Designing a nanobody against high mobility group protein B1

The target is high mobility group protein B1: MGKGDRKKPRGKMSSYAFFVQTCREEHKKRHPDASVNFSEFSKKCSERWKTMSAKEKGKFEDMAKADKARYEREMKTYIPPKGETKKKFKDPNAPKRPPSAFFLFCSEYRPKIKGEHPGLSIGDVAKKLGEMWNNTAADDKQPYERKAAKLKGKYEKDTAAYRL

The starting nanobody, numbered sequentially along its chain, is: QVQLQESGGGLVQPGGSLRLSCAASGDIKRVNFFGWYRQSPGKQRELVATIMSSGSTTHVYSVKGRFTISRENAKNAWYLQMNSLKPEDTGVYYCHAFRIRVPSSWGQGTQVTVSS

Modelled complex:
């Protein structure tokens, strides 16, 4: 018997995941003995998907909608292991996972970096935030680490109360 | 808060060189992020080059191979070595220093003019 829940339904597939599956099946039919360069294959799939019209994407969106319905039906009858909750429908009153210290830092500084450096890409801003954090002295990080620890403690307290 | 003062701008012919300096009033070792920016007439201020406290640098494509950003902690200063200057490099050059939990700082700018 493997680890985890052997009866848990397979996760939902996105419209893009169905598209990639179709691309993989087509490639197999045309080149049954060829090995697949997954990095190159994935890049070709992504580029093809970007150029497809909404009408062309529609059949994969229909597949994703049907698979969402499949997942929802199977989750209704799924009984999770003792002490675990179903994740399909999140209770809006359930305690929310606390942010990390880095997340708190980024939330404060991302708008400032974007505002002072117009024209930086989303990726450039993220890279700069990561480099700033990694090279910040411990005493400058400490306010964020204390806040994250406080929120984590509150989350653990709220989660214990919620389970009662 | 760190005060910044640019210097080294001027008039230069195409193909020439300039070295910009940005002097800081305080210790720069804790500055997380420093950048050189420029503003051409009628355009928005744009990034030219950055240097992180780690020493990691970036240069925008239009200046890569021609401009070099650097830092000298002992002098509390950053530099921009500008070689092979082109008329399109004309503008006011600003330095900017950022430190976590401290208001960011901009210099007042130094004019660079590249013309025949």
């Amino acid at each position: 018997m493997g680890k985890g829940d052997r009866k848990k339904p397979r996760g939902k597939m996105s419209s893009y995941a169905f598209f990639v599956q179709t691309c993989r099946e087509e490639h197999k039919k045309r080149h049954p003995d060829a090995s697949v360069n997954f990095s190159e294959f994935s890049k070709k799939c992504s580029e093809r998907w970007k150029t497809m019209s909404a009408k062309e994407k529609g059949k994969f969106e229909d597949m994703a909608k049907a698979d969402k319905a499949r997942y929802e039906r199977e989750m209704k009858t799924y009984i999770p292991p003792k002490g675990e909750t179903k994740k399909k429908f999140k209770d809006p009153n359930a305690p929310k996972r606390p942010p990390s210290a880095f997340f708190l830092f980024c939330s404060e500084y991302r708008p400032k970096i974007k505002g002072e450096h117009p024209g930086l890409s989303i990726g450039d801003v993220a890279k700069k935030l990561g480099e700033m954090w990694n090279n910040t002295a411990a005493d400058d990080k400490q306010p964020y680490e204390r806040k994250a620890a406080k929120l984590k403690g509150k989350y653990e307290k709220d989660t214990a109360a919620y389970r009662l | 808060q760190v005060q910044l003062q640019e210097s080294g701008g001027g008039l230069v012919q195409p193909g020439g060189s300039l070295r910009l300096s940005c002097a800081a009033s305080g210790d720069i070792k804790r500055v997380n992020f420093f950048g050189w920016y420029r503003q051409s007439p009628g355009k928005q201020r744009e990034l030219v080059a950055t240097i992180m406290s780690s020493g990691s640098t970036t240069h925008v494509y239009s200046v890569k191979g021609r401009f070099t950003i650097s830092r000298e902690n002992a002098k509390n200063a950053w530099y921009l070595q500008m070689n092979s200057l082109k008329p399109e490099d004309t503008g006011v050059y600003y330095c900017h220093a950022f430190r976590i939990r401290v208001p960011s700082s901009w210099g007042q700018g130094t004019q660079v003019t590249v013309s025949s």

All structures and binding effects described here are computed predictions rather than measurements.

The first variant, T58H/I100L/R101L, changes one position in CDR2 and two in CDR3, and the calculation disfavors it. The model cannot place either this variant or the starting nanobody reliably on the target, so contacts offer no explanation. The starting sequence remains the working design.

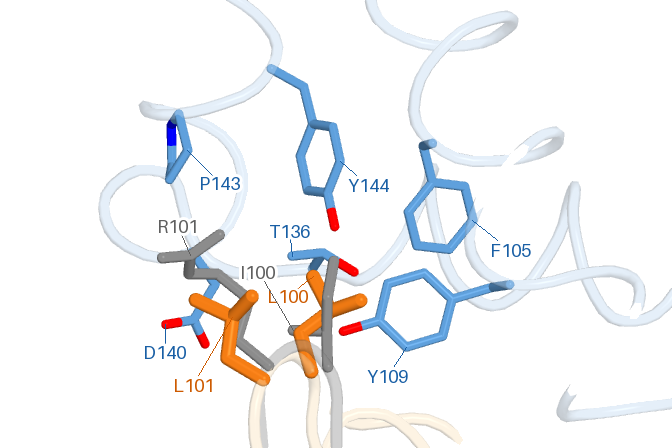
I100L and R101L near target F105, Y109, D140 and Y144, with old side chains in gray, new ones in orange and target residues in blue. The close-ups each come from a single predicted structure, whose polar contacts are dashed; a bond that most other predictions lack is treated as absent in the text.

N32K/F33I/R101F is more likely to bind, by the model, and becomes the working design. A defined complex now appears. In CDR1, K32 and I33 both lie against target M132, and K32 hydrogen-bonds to the backbone of target N135. In CDR3, F101 rests against target D140 and Y144, while its backbone hydrogen-bonds to target Y109. Covering the methionine and tyrosine with nonpolar atoms plausibly helps, but the credit belongs to the three substitutions together.

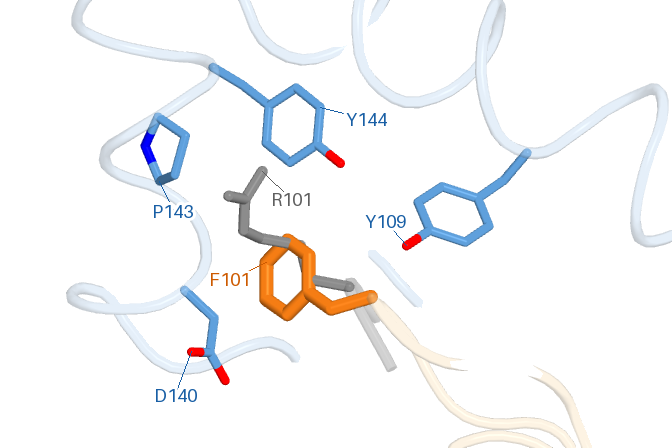
R101F beside target Y109, D140, P143 and Y144.

M52T/S56T/F101Y is predicted to be strongly deleterious. In the working design's CDR2, M52 lies along target K128 and E131, and S56 hydrogen-bonds to E131. Threonine branches close to the backbone and lacks methionine's reach, while tyrosine adds a hydroxyl to the ring at 101. The variant has no reliable placement, and this comparison cannot say which change is responsible.

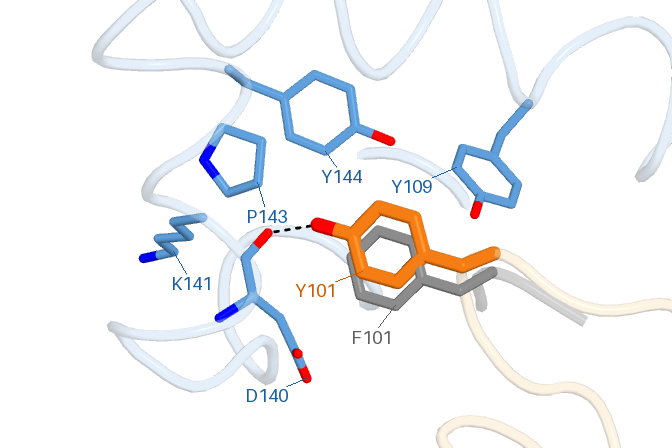
F101Y with target Y109, D140, K141, P143 and Y144.

The calculation strongly disfavors T50K/M52N/F101W, which also loses the defined complex. In CDR2, T50 normally hydrogen-bonds to target K128, so a lysine here may set like charges side by side. Asparagine gives up the nonpolar length of M52, and tryptophan needs more room than F101. Any of these could contribute.

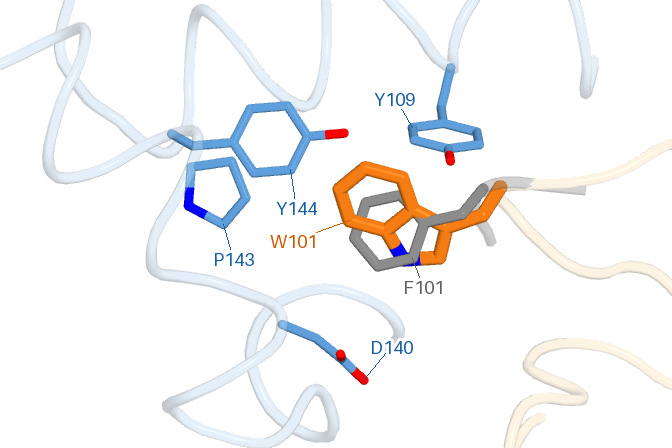
F101W laid onto the earlier design's pose, near target Y109, D140, P143 and Y144.

R30L, in CDR1, is far inferior by the score. The binder's R30 forms a salt bridge with D140 on a target helix, which uncharged leucine cannot do, and the model no longer settles on a binding mode. Since this is a single substitution, the arginine itself appears important, probably through that charge pairing.

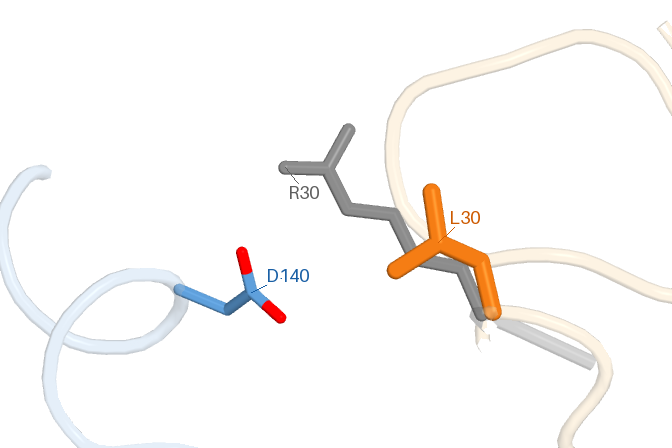
R30L beside target D140.

R30K/T50V/S56T is computed to be highly unfavorable, and its position on the target is uncertain. Each substitution looks conservative, yet each alters a polar contact. Lysine keeps the charge that pairs with target D140 but is shorter than arginine, valine removes the hydroxyl that meets target K128, and threonine adds a methyl beside the hydroxyl that meets target E131. Their separate effects are unknown.

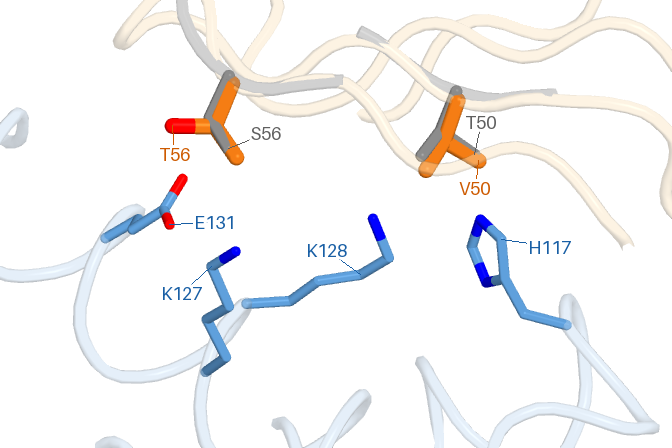
T50V and S56T laid onto the earlier design's pose, near target H117, K127, K128 and E131.

With M52R alone, the nanobody is much less likely to bind, by the model, and no dependable complex emerges. Arginine might seem a good partner for target E131, but M52 also lies against the positively charged target K128. The site probably suits a flexible, uncharged chain, which would also fit the earlier results with threonine and asparagine.

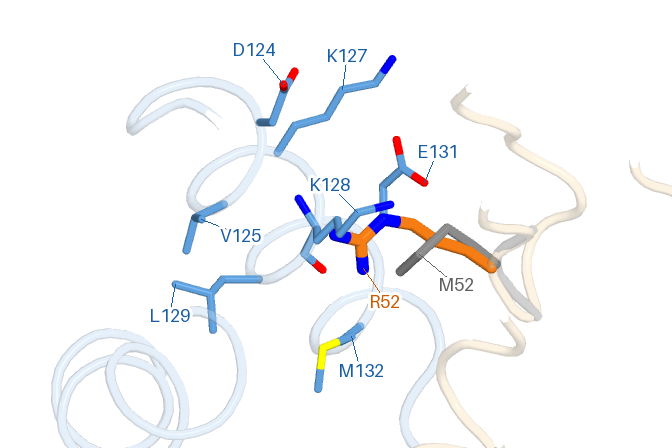
M52R laid onto the earlier design's pose, among target residues including K127, K128, E131 and M132.

T50I/S53T/F101Y is inferior by the score, although the complex persists. I50 trades the hydrogen bond to target K128 for nonpolar contact with K128 and L120, and the binder's L47 loses its contact with L120. In CDR2, T53 only grazes target N135, as serine did. Y101 keeps the contacts of phenylalanine and adds a hydrogen bond to the backbone of target D140. The changes around position 50 may outweigh that gain. Because Y101 is compatible with a defined complex, the earlier collapse with M52T/S56T/F101Y more likely involves CDR2.

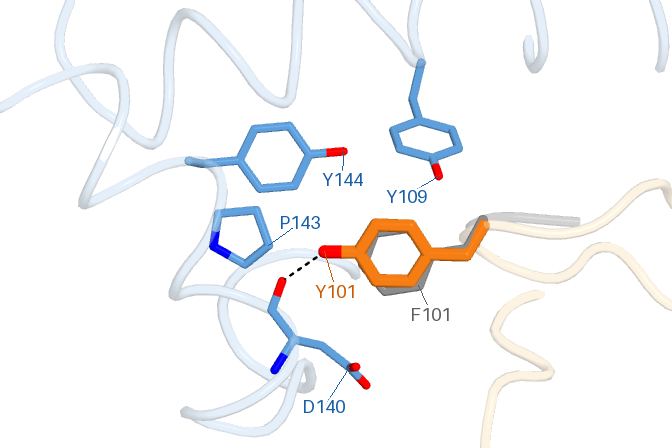
F101Y with target Y109, D140, P143 and Y144.

S53A is predicted to be beneficial and is carried into the working design. The serine only brushed target N135, and alanine makes no lasting contact with the target. Removing a hydroxyl that lacks a good partner may help, but the contacts do not explain the improvement.

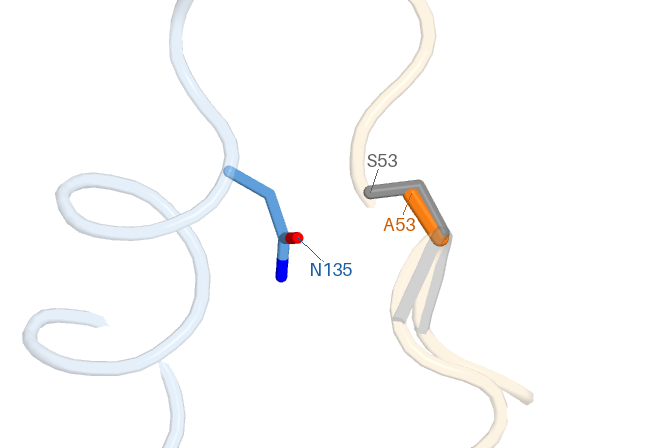
S53A near target N135.

T58D, in CDR2, is predicted to be about neutral and is not kept. A hydrogen bond to target K128 becomes a salt bridge with the same lysine. Charged groups are costly to draw out of water, which may offset the attraction. Either polar partner seems acceptable here.

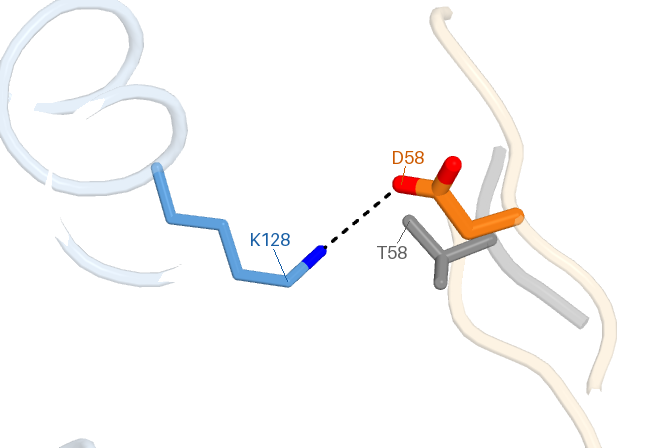
T58D beside target K128.

I100W is strongly disfavored by the calculation. In CDR3, I100 nestles against target F105, Y109 and D140, whereas the tryptophan variant cannot be placed with confidence. Aromatic neighbors might seem to invite another ring, but the space probably fits only a more compact side chain.

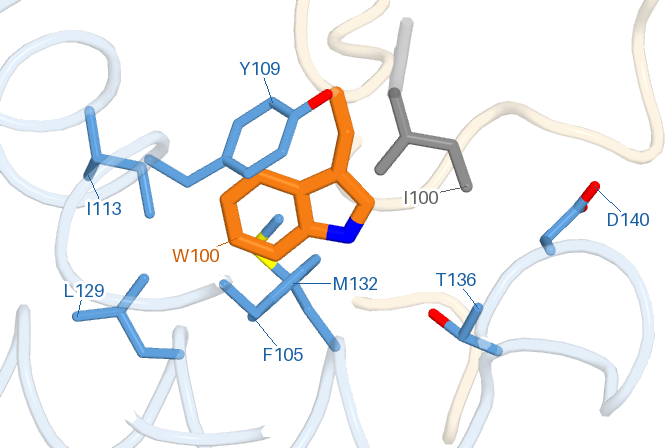
I100W laid onto the earlier design's pose, among target residues including F105, Y109, M132 and D140.

By the score, S54G is essentially level with the working design, which stays unchanged. This CDR2 serine hydrogen-bonds to target E131, while glycine makes only a glancing contact with target N135. The bond appears dispensable, perhaps because the binder's S56 also serves E131.

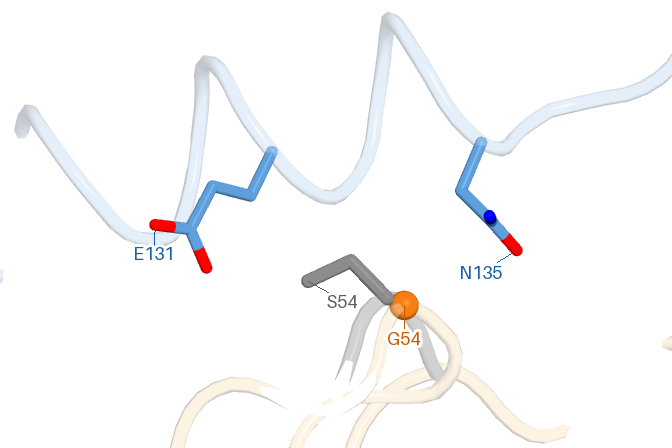
S54G near target E131 and N135.

F98Y is computed to be very unfavorable, leaving no well-defined complex. In CDR3, F98 sits among target Y109, K112, I113, E116 and M132. Tyrosine adds only a hydroxyl, but in such an enclosed, largely nonpolar site that group may clash or be buried without a partner.

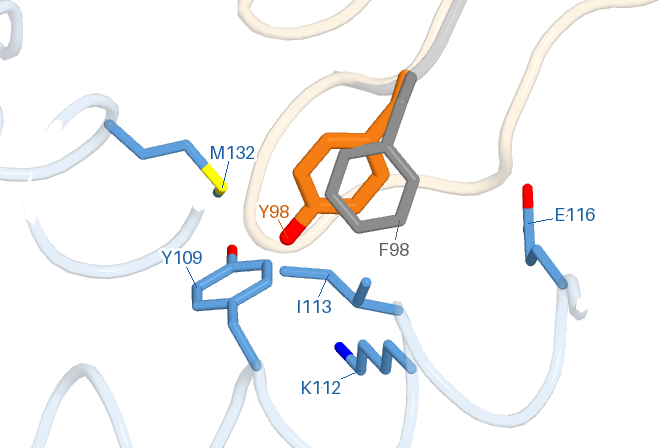
F98Y laid onto the earlier design's pose, among target Y109, K112, I113, E116 and M132.

F101R, which restores the starting residue, is less likely to bind, by the model, so F101 stays. Arginine keeps the backbone hydrogen bond to target Y109 and adds a salt bridge with D140, but loses contact with Y144. The binder's R30 and I100 also gain close contacts with target D140 and T136, respectively. A ring against Y144 seems worth more than these additions. The complex survives, so phenylalanine helps without being required for a defined binding mode.

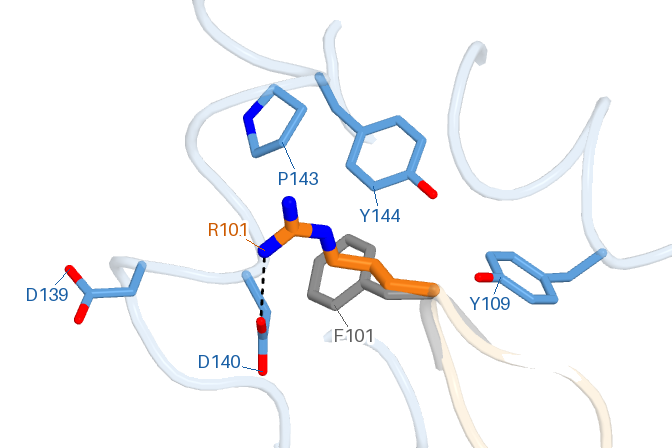
F101R near target Y109, D140, P143 and Y144, with the old binder laid onto the new pose.

V102G, in CDR3, is strongly favored by the calculation and joins the working design. Neither valine nor glycine maintains contact with the target, so contacts do not account for the gain. Glycine allows backbone angles that valine resists, and it may let the loop present F98, I100 and F101 with less strain.

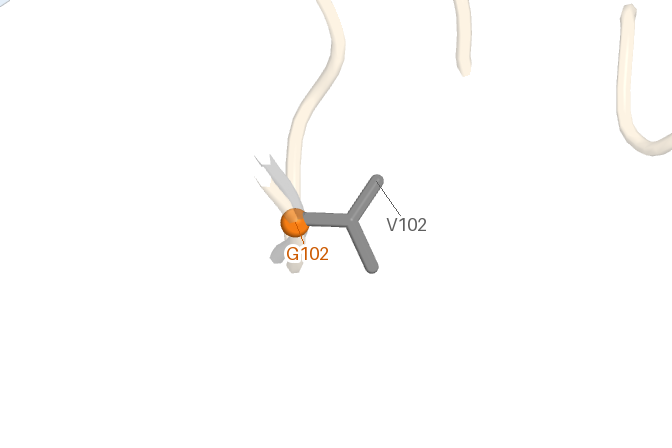
V102G, with no target residue close enough to be drawn.

The best design overall carries N32K/F33I/S53A/R101F/V102G. It is far superior to the start by the score, and its interface is modelled with confidence.

Its sequence is: QVQLQESGGGLVQPGGSLRLSCAASGDIKRVKIFGWYRQSPGKQRELVATIMASGSTTHVYSVKGRFTISRENAKNAWYLQMNSLKPEDTGVYYCHAFRIFGPSSWGQGTQVTVSS

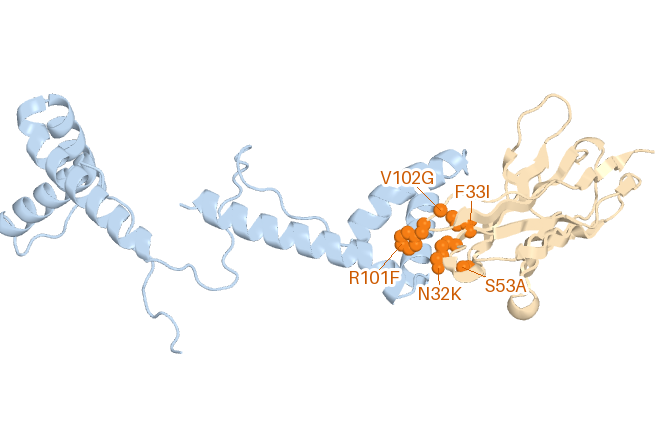
The whole final complex, with the target in pale blue, the binder in pale orange and side chains that differ from the start as orange spheres.

Against this target, the predictions favor closely fitted nonpolar side chains on a mostly helical surface. The binder's F98 occupies the site around target Y109, I113 and M132, I100 meets F105 and Y109, and F101 covers Y144. From CDR1, K32 and I33 cover target M132, with K32 also hydrogen-bonding to N135. In CDR2, uncharged M52 spans target K128 and E131.

Around this core, the predictions favor arginine at binder position 30 for target D140, and small polar residues at 50, 56 and 58 for K128 and E131, although only 58 was tested alone. The binder's Y37, H96 and S104 hydrogen-bond to target E116 but were never varied. Alanine at 53 and glycine at 102 are preferred despite making no steady contact, and the hydroxyl at 54 is optional.

The calculations argue against leucine at 30, arginine at 52 or 101, tyrosine at 98 and tryptophan at 100. They also caution against counting on an added salt bridge or hydrogen bond to improve a design, especially when it costs a well-fitted nonpolar contact.